User: What surface does this nanobody cover on its target, a thioesterase from Flavobacteriaceae?

Target: MKTSEVISTKQKNKFIVTNKDINKNNALLPAVLYARMEDFVKENIAKYEDIVYPIANLYKIEILKNAYLKDDLVLNSQIKKLNDFELHIAVTVSRNNKHQDNIICKAIFKFPLKKHISKAS

Starting binder: QVQLVETGGGLVQPGGSLKLSCAASGSISRILSYGWYRQAPGKQRELVATMFPDFSTVSEDSVKGRFTISRDNAKNTVYLQMNSLKPEDTAVYYCNALVGFRRRTNYWGQGTQVTVSS

Computed backbone of the complex, before any changes:
Amino acid sequence: MKTSEVISTKQKNKFIVTNKDINKNNALLPAVLYARMEDFVKENIAKYEDIVYPIANLYKIEILKNAYLKDDLVLNSQIKKLNDFELHIAVTVSRNNKHQDNIICKAIFKFPLKKHISKAS
Amino acid sequence: QVQLVETGGGLVQPGGSLKLSCAASGSISRILSYGWYRQAPGKQRELVATMFPDFSTVSEDSVKGRFTISRDNAKNTVYLQMNSLKPEDTAVYYCNALVGFRRRTNYWGQGTQVTVSS
């Protein structure tokens, strides 16, 4: 009997760090980085509105490196887990340059499932 | 729609400590992050610390290990604990809240003065 299945989908988006997104030392504001990650996740989950509530819950965020003015950033997501109660989406933010290992931020979001939340208390 | 009020600024000797408070009111359910910024005379406003919805935090390099942003979950109040204060920390300190999706709006308090001087 399977109690959960992994639904593996990958999604991608890009943004470029501009003058309105930075601190005085040209570093990307952490609040802007988070807001872009939340936008991305909400867009990814929109096609699953039949099975999830669109209430994003940040489970964990790890900022590993700074990003700077003019950096071209790539957001990638993967749906990691589906169980009886919630969907997990992992998000990674990387520099879109030719360097392989350029992850600046990771986060995990949780979304409640509709069919397991109805009538629940 | 968000109102932020800072308190706790003042005059302190080098090496001293202060704790700033930021009381948030209004439409606070849509706040994505809280932050503390500071602005010294003749300089640009600069980020000091950020808090995310999971209560994790990031402090800027210039204050890392000395300043800590925190939150009281029972109150809509965010704090900045400032330790080992230096004259270069002299500034007006502002509380910030980032609100909304796609049409992101920054809300600011009126600021509280911190002066570090012998």

Model: It covers the target helix carrying P30, A31, Y34, A35, E38 and D39, the strand residues around L58 to I63, and loop residues N23, K24 and L29. The binder's CDR1 and CDR3 meet the helix, CDR2 spans helix and strand, and the framework reaches the loop. Numbering is sequential along each chain, without an antibody scheme. All structures and changes in binding here are computed, and none is confirmed by measurement.

User: How does F101W in the binder change its engagement with the target?

Model: It greatly weakens predicted engagement. In CDR3, F101 lies against target E38, D39 and K42. Tryptophan keeps only K42 and the binder shifts, suggesting that the larger ring fits poorly. The starting design remains the incumbent, meaning the best so far.

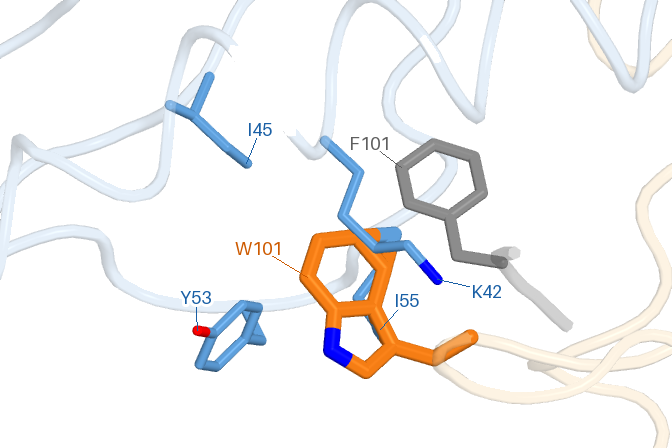
F101W near target K42, I45, Y53 and I55, with the old binder overlaid on the new pose (old side chain gray, new orange, target blue). Here and below, any dashes link polar atoms that lie close in one sampled model; only those that persist from model to model count as bonds in the text.

User: How would F101G change the interaction?

Model: It is predicted to strengthen it, so this design becomes the incumbent. Glycine gives up the ring's contacts with target E38, D39 and K42 and makes no lasting ones itself. Contacts alone don't explain the gain; perhaps less bulk or a freer backbone lets CDR3 settle more comfortably.

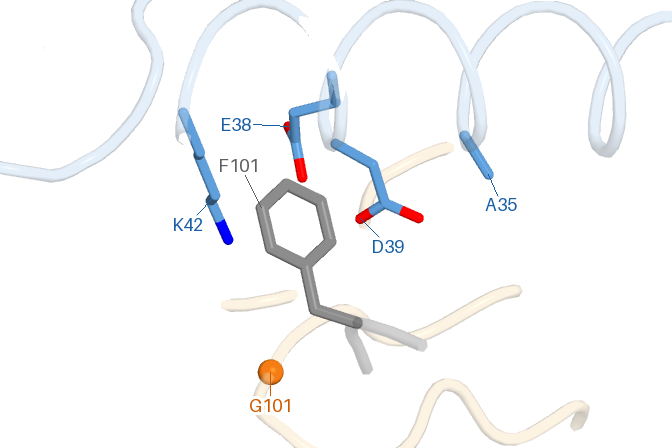
F101G beside target A35, E38, D39 and K42.

User: With G101 carried forward, how does F52Y compare with the incumbent in affinity?

Model: Its predicted affinity falls far short. F52 in CDR2 nestles among target P30, Y34, I61 and I63, bridging helix and strand. With tyrosine, the binder cannot be placed reliably. The added hydroxyl may be hard to accommodate in this largely nonpolar patch.

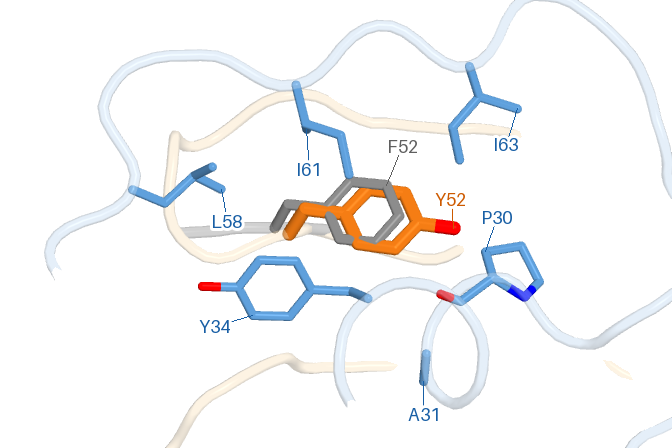
F52Y overlaid on the earlier pose, among target P30, Y34, I61 and I63.

User: Does binding get better or worse with D54V?

Model: Much worse, the prediction says. The binder's D54, also in CDR2, rests against target L58 and K60 and hydrogen-bonds to the backbone of I61. Valine's side chain cannot form that bond, which may be why no dependable pose emerges.

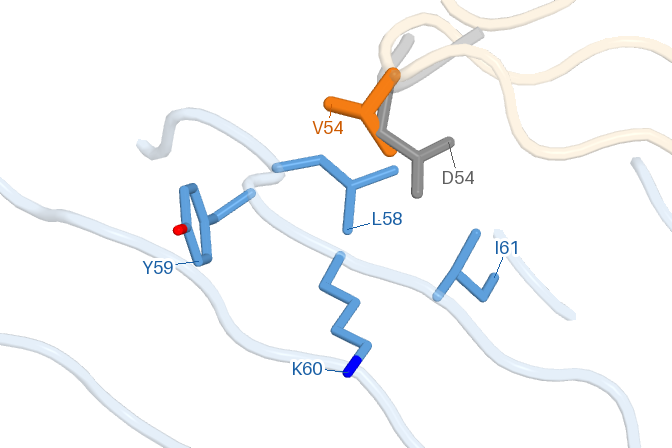
D54V beside target L58, Y59, K60 and I61.

User: What does N106E do to engagement?

Model: It sharply weakens modelled engagement. Neither residue at this CDR3 position holds a contact with the target, yet binder L47 loses its backbone hydrogen bond to target N23. The effect appears indirect, and the contacts don't reveal its cause.

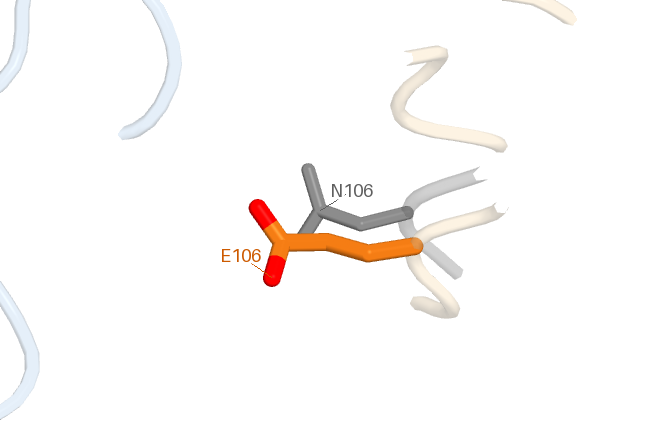
N106E, with no target residue close enough to draw.

User: How would D54A alter the interaction?

Model: It is expected to weaken it greatly. Alanine only grazes target L58, losing aspartate's contact with K60 and its bond to the I61 backbone. Binder L47 also loses its bond to target N23. Being small is apparently no substitute for a polar group here.

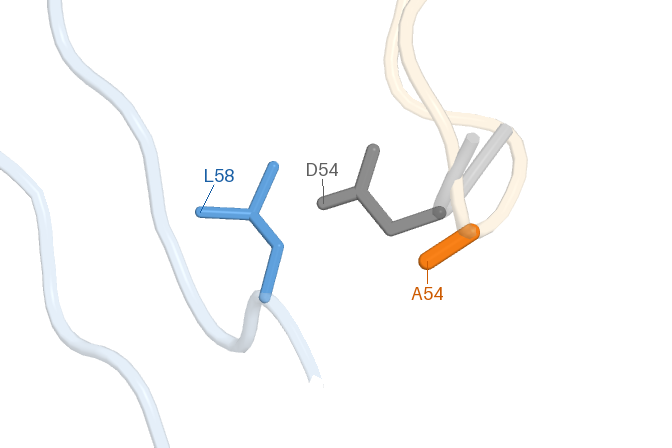
D54A near target L58, with the old binder overlaid on the new pose.

User: How does the R104F design compare with the incumbent?

Model: It trails far behind in computed affinity. R104 in CDR3 leans on target A35 and forms a salt bridge with D39. Phenylalanine leaves the binder's placement uncertain, plausibly because a neutral ring cannot pair with this acidic stretch of helix.

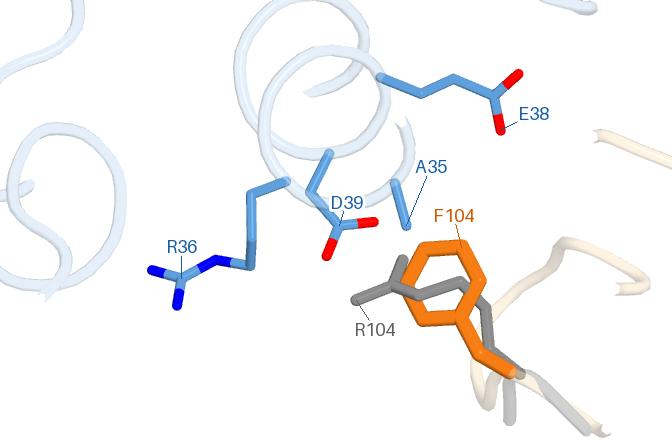
R104F overlaid on the earlier pose, beside target A35, R36, E38 and D39.

User: Is binding better or worse with D54E?

Model: Far worse, by prediction. Aspartate's fit against target L58, K60 and the I61 backbone gives way to an unresolved pose. Glutamate keeps the charge but adds a methylene, so the reach of the side chain seems to matter.

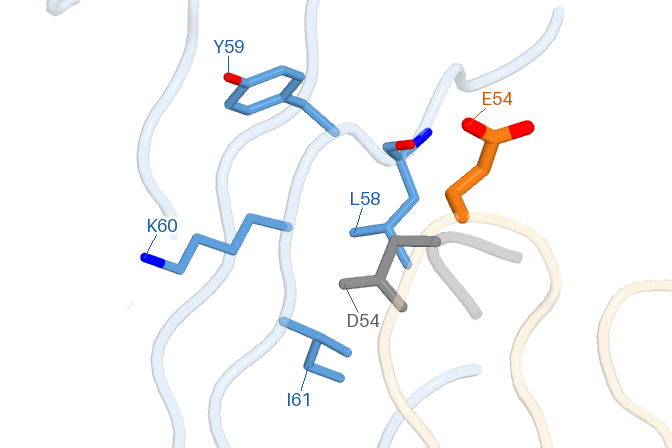
D54E overlaid on the earlier pose, along target L58 to I61.

User: How does S56H affect engagement?

Model: Predicted engagement drops steeply. S56 in CDR2 only brushes target I61, and the histidine design has no trustworthy pose. A ring might crowd the strand, though so faint an original contact explains little.

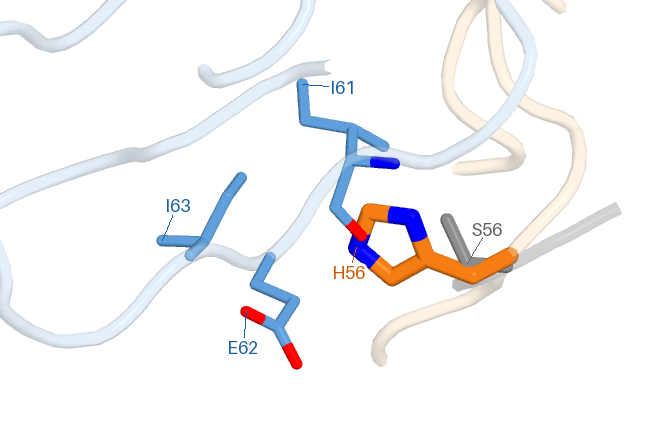
S56H overlaid on the earlier pose, near target I61, E62 and I63.

User: What would L32N do to the interaction?

Model: It would weaken it, according to the prediction. L32 in CDR1 sits against target Y34 and A35. Asparagine instead hydrogen-bonds to target E38, while binder T50 picks up target A31. The new contacts apparently do not repay the lost hydrophobic packing.

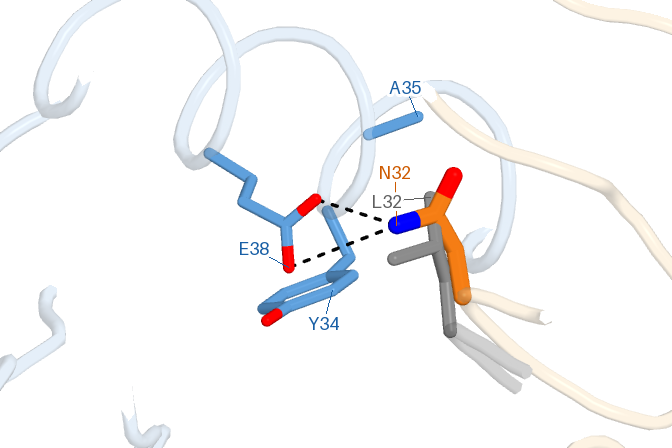
L32N beside target Y34, A35 and E38.

User: How does D54W measure up to the incumbent?

Model: Its expected affinity is far lower. Where aspartate touches target L58 and K60 and bonds to the I61 backbone, tryptophan yields no convincing arrangement. Its bulky indole probably cannot reproduce that close polar fit.

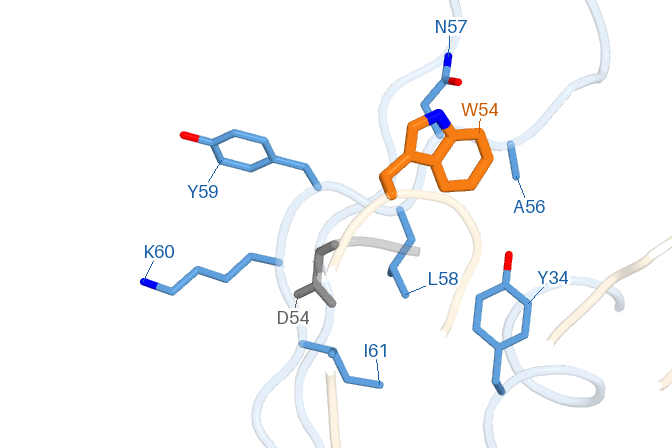
D54W with target Y34 and A56 through I61.

User: Does binding grow stronger or weaker with the L32F substitution?

Model: Much weaker, as modelled. Leucine fits against target Y34 and A35, whereas phenylalanine leaves the pose in doubt. Both are hydrophobic, so this spot on the helix seems to select for size and shape too.

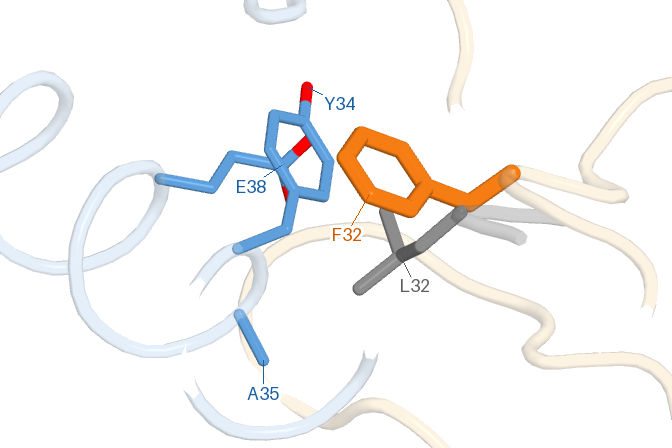
L32F overlaid on the earlier pose, beside target Y34, A35 and E38.

User: How does D54N change engagement?

Model: It strengthens predicted engagement, making this design the incumbent. Asparagine stays against target L58, lets go of K60, and hydrogen-bonds to the backbone of Y59 in place of I61. Elsewhere, binder Q44 gains target K24, while binder L32 and P53 lose target Y34 and L58, respectively. Asparagine has about aspartate's size, but its neutral amide can donate hydrogen bonds as well as accept them, which may suit this strand better.

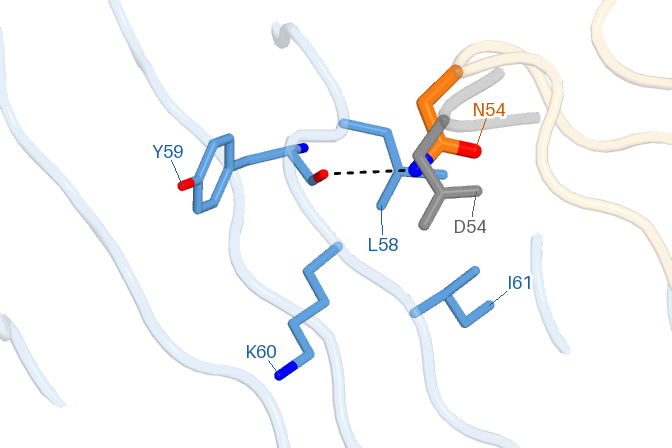
D54N beside target L58, Y59, K60 and I61.

User: With G101 and N54 both in the binder, how would F52N change the interaction?

Model: It is predicted to weaken it severely. The ring that contacts target P30, Y34, I61 and I63 is gone, and no reliable pose remains. Together with the tyrosine result, this suggests the patch favors a large, wholly nonpolar side chain.

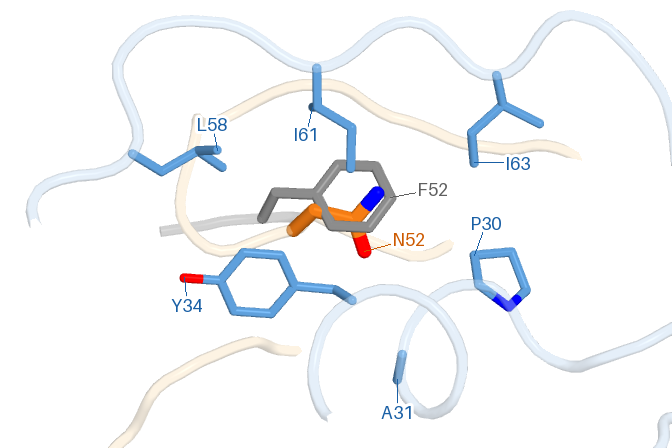
F52N overlaid on the earlier pose, among target P30, Y34, I61 and I63.

User: Where does N54T stand against the incumbent?

Model: Far below it in predicted affinity. Threonine touches target L58 and Y59 but lacks asparagine's bond to the Y59 backbone. Its hydroxyl sits closer to the binder's main chain than the amide does and may not reach.

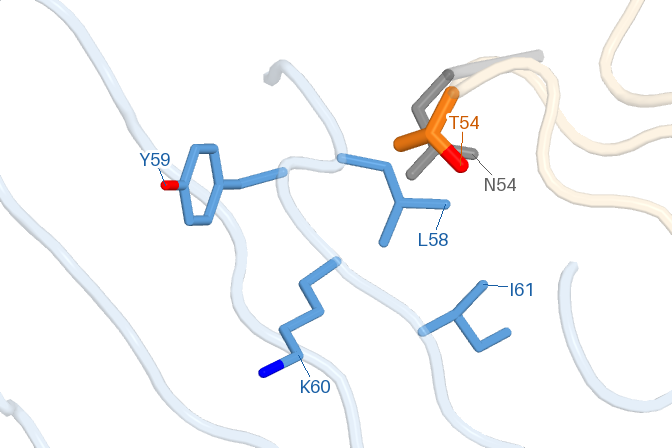
N54T along target L58 to I61.

User: Does binding improve or worsen with S33F?

Model: Computed binding worsens greatly. S33 in CDR1 touches target A31, and phenylalanine extends to P30 and Y34 as well. Binder P53 regains target L58, and binder R104 gains a salt bridge to target E38 but nears the like-charged K42. Meanwhile, binder L32, Y37 and F52 lose target A35, L29 and Y34, respectively. The ring seems to win its contacts at the expense of the existing fit.

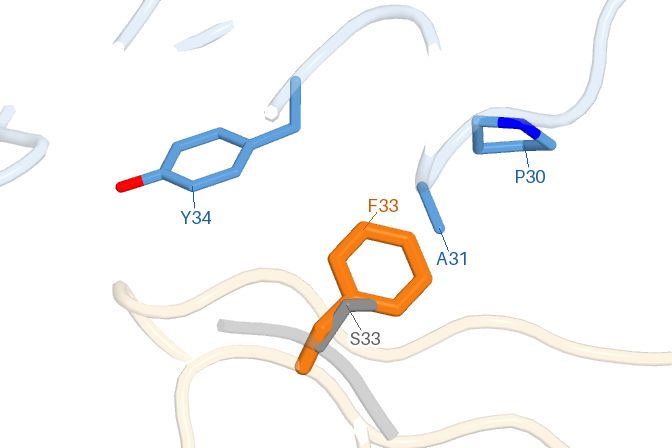
S33F beside target P30, A31 and Y34.

User: What happens to engagement with T50I?

Model: It is predicted to weaken sharply. T50 in CDR2 rests on target P30, and isoleucine adds A31. However, binder Y37 and Q44 lose target L29 and K24, and binder L47 loses its backbone bond to target N23. The extra bulk may lever the framework away from the loop.

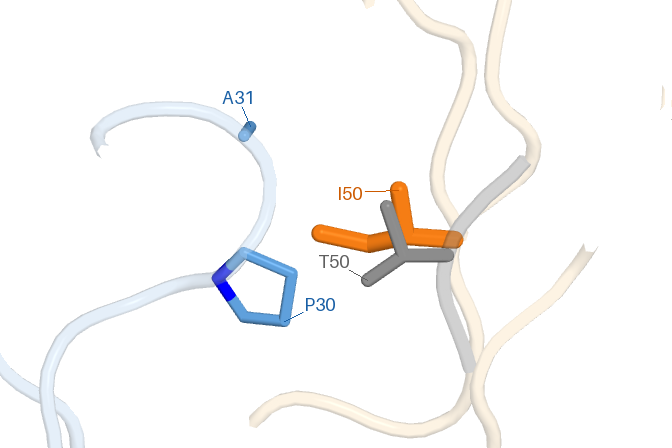
T50I beside target P30 and A31.

User: How would P53W affect the interaction?

Model: It would greatly weaken the modelled interaction. P53 in CDR2 lies against target Y34, whereas tryptophan meets target Y48, I79 and L87 in a different pose. Replacing compact, rigid proline may disrupt the CDR2 shape that fits the original site.

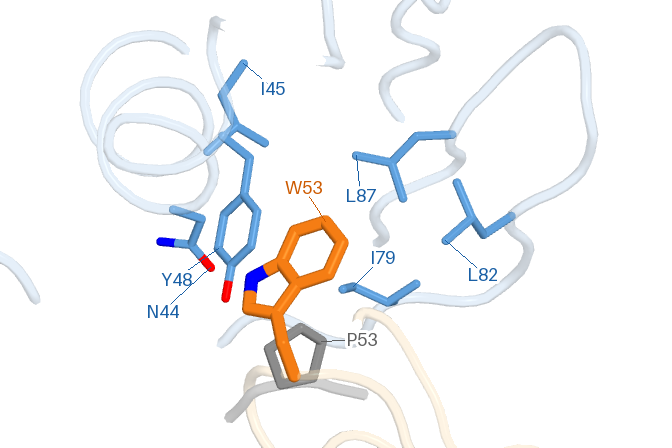
P53W near target Y48, I79 and L87, with the old binder overlaid on the new pose.

User: How does N54L compare with the incumbent in affinity?

Model: It is predicted to fall far short. Asparagine contacts target L58 and bonds to the Y59 backbone, while leucine produces no settled pose. Leucine branches similarly but has no polar tip, again suggesting that the hydrogen bond matters.

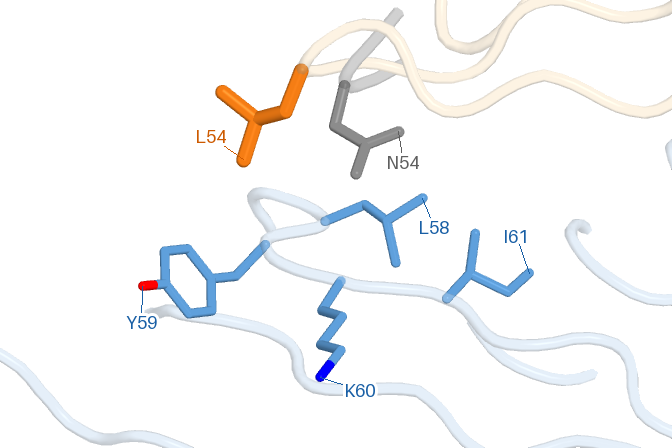
N54L beside target L58, Y59, K60 and I61.

User: Which design is best overall?

Model: The one carrying F101G and D54N. Its predicted binding is far better than the starting binder's, and its interface is modelled with confidence.

Final binder: QVQLVETGGGLVQPGGSLKLSCAASGSISRILSYGWYRQAPGKQRELVATMFPNFSTVSEDSVKGRFTISRDNAKNTVYLQMNSLKPEDTAVYYCNALVGGRRRTNYWGQGTQVTVSS

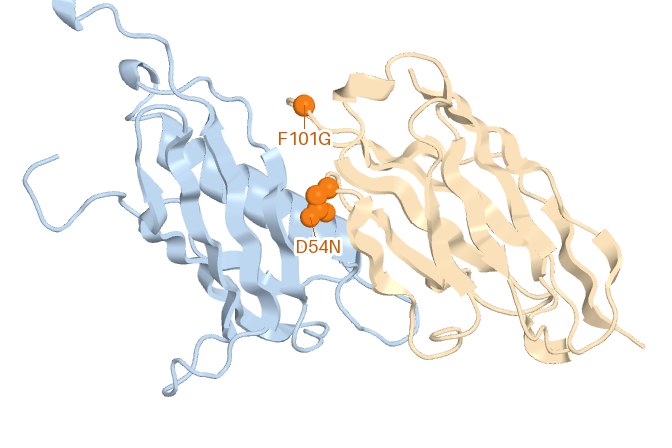
The final complex, with the target pale blue, the binder pale orange, and the F101G and D54N substitutions as orange spheres.

User: What does this target want from a binder?

Model: The predictions favor a closely fitted CDR2. Binder position 52 does best with phenylalanine, against target P30, Y34, I61 and I63, and position 53 with compact proline. Position 54 favors a short polar side chain that reaches the strand's backbone, with asparagine ahead of aspartate. The nonpolar replacements, longer glutamate and threonine all fare far worse.

Along the helix, the predictions favor binder leucine at 32 against target A35, small residues at binder 33 and 50, and arginine at 104 to pair with target D39. Glycine is preferred to either ring tried at binder 101. The favored design also keeps its framework on the target's loop, with binder Y37 on L29, binder Q44 and E46 on K24, and binder L47 bonded to N23.

The same predictions argue against added bulk at binder 32, 33, 50, 53 or 56, polar groups at 32 or 52, and glutamate at 106. Extra local contacts are a poor guide to predicted binding when they cost contacts elsewhere.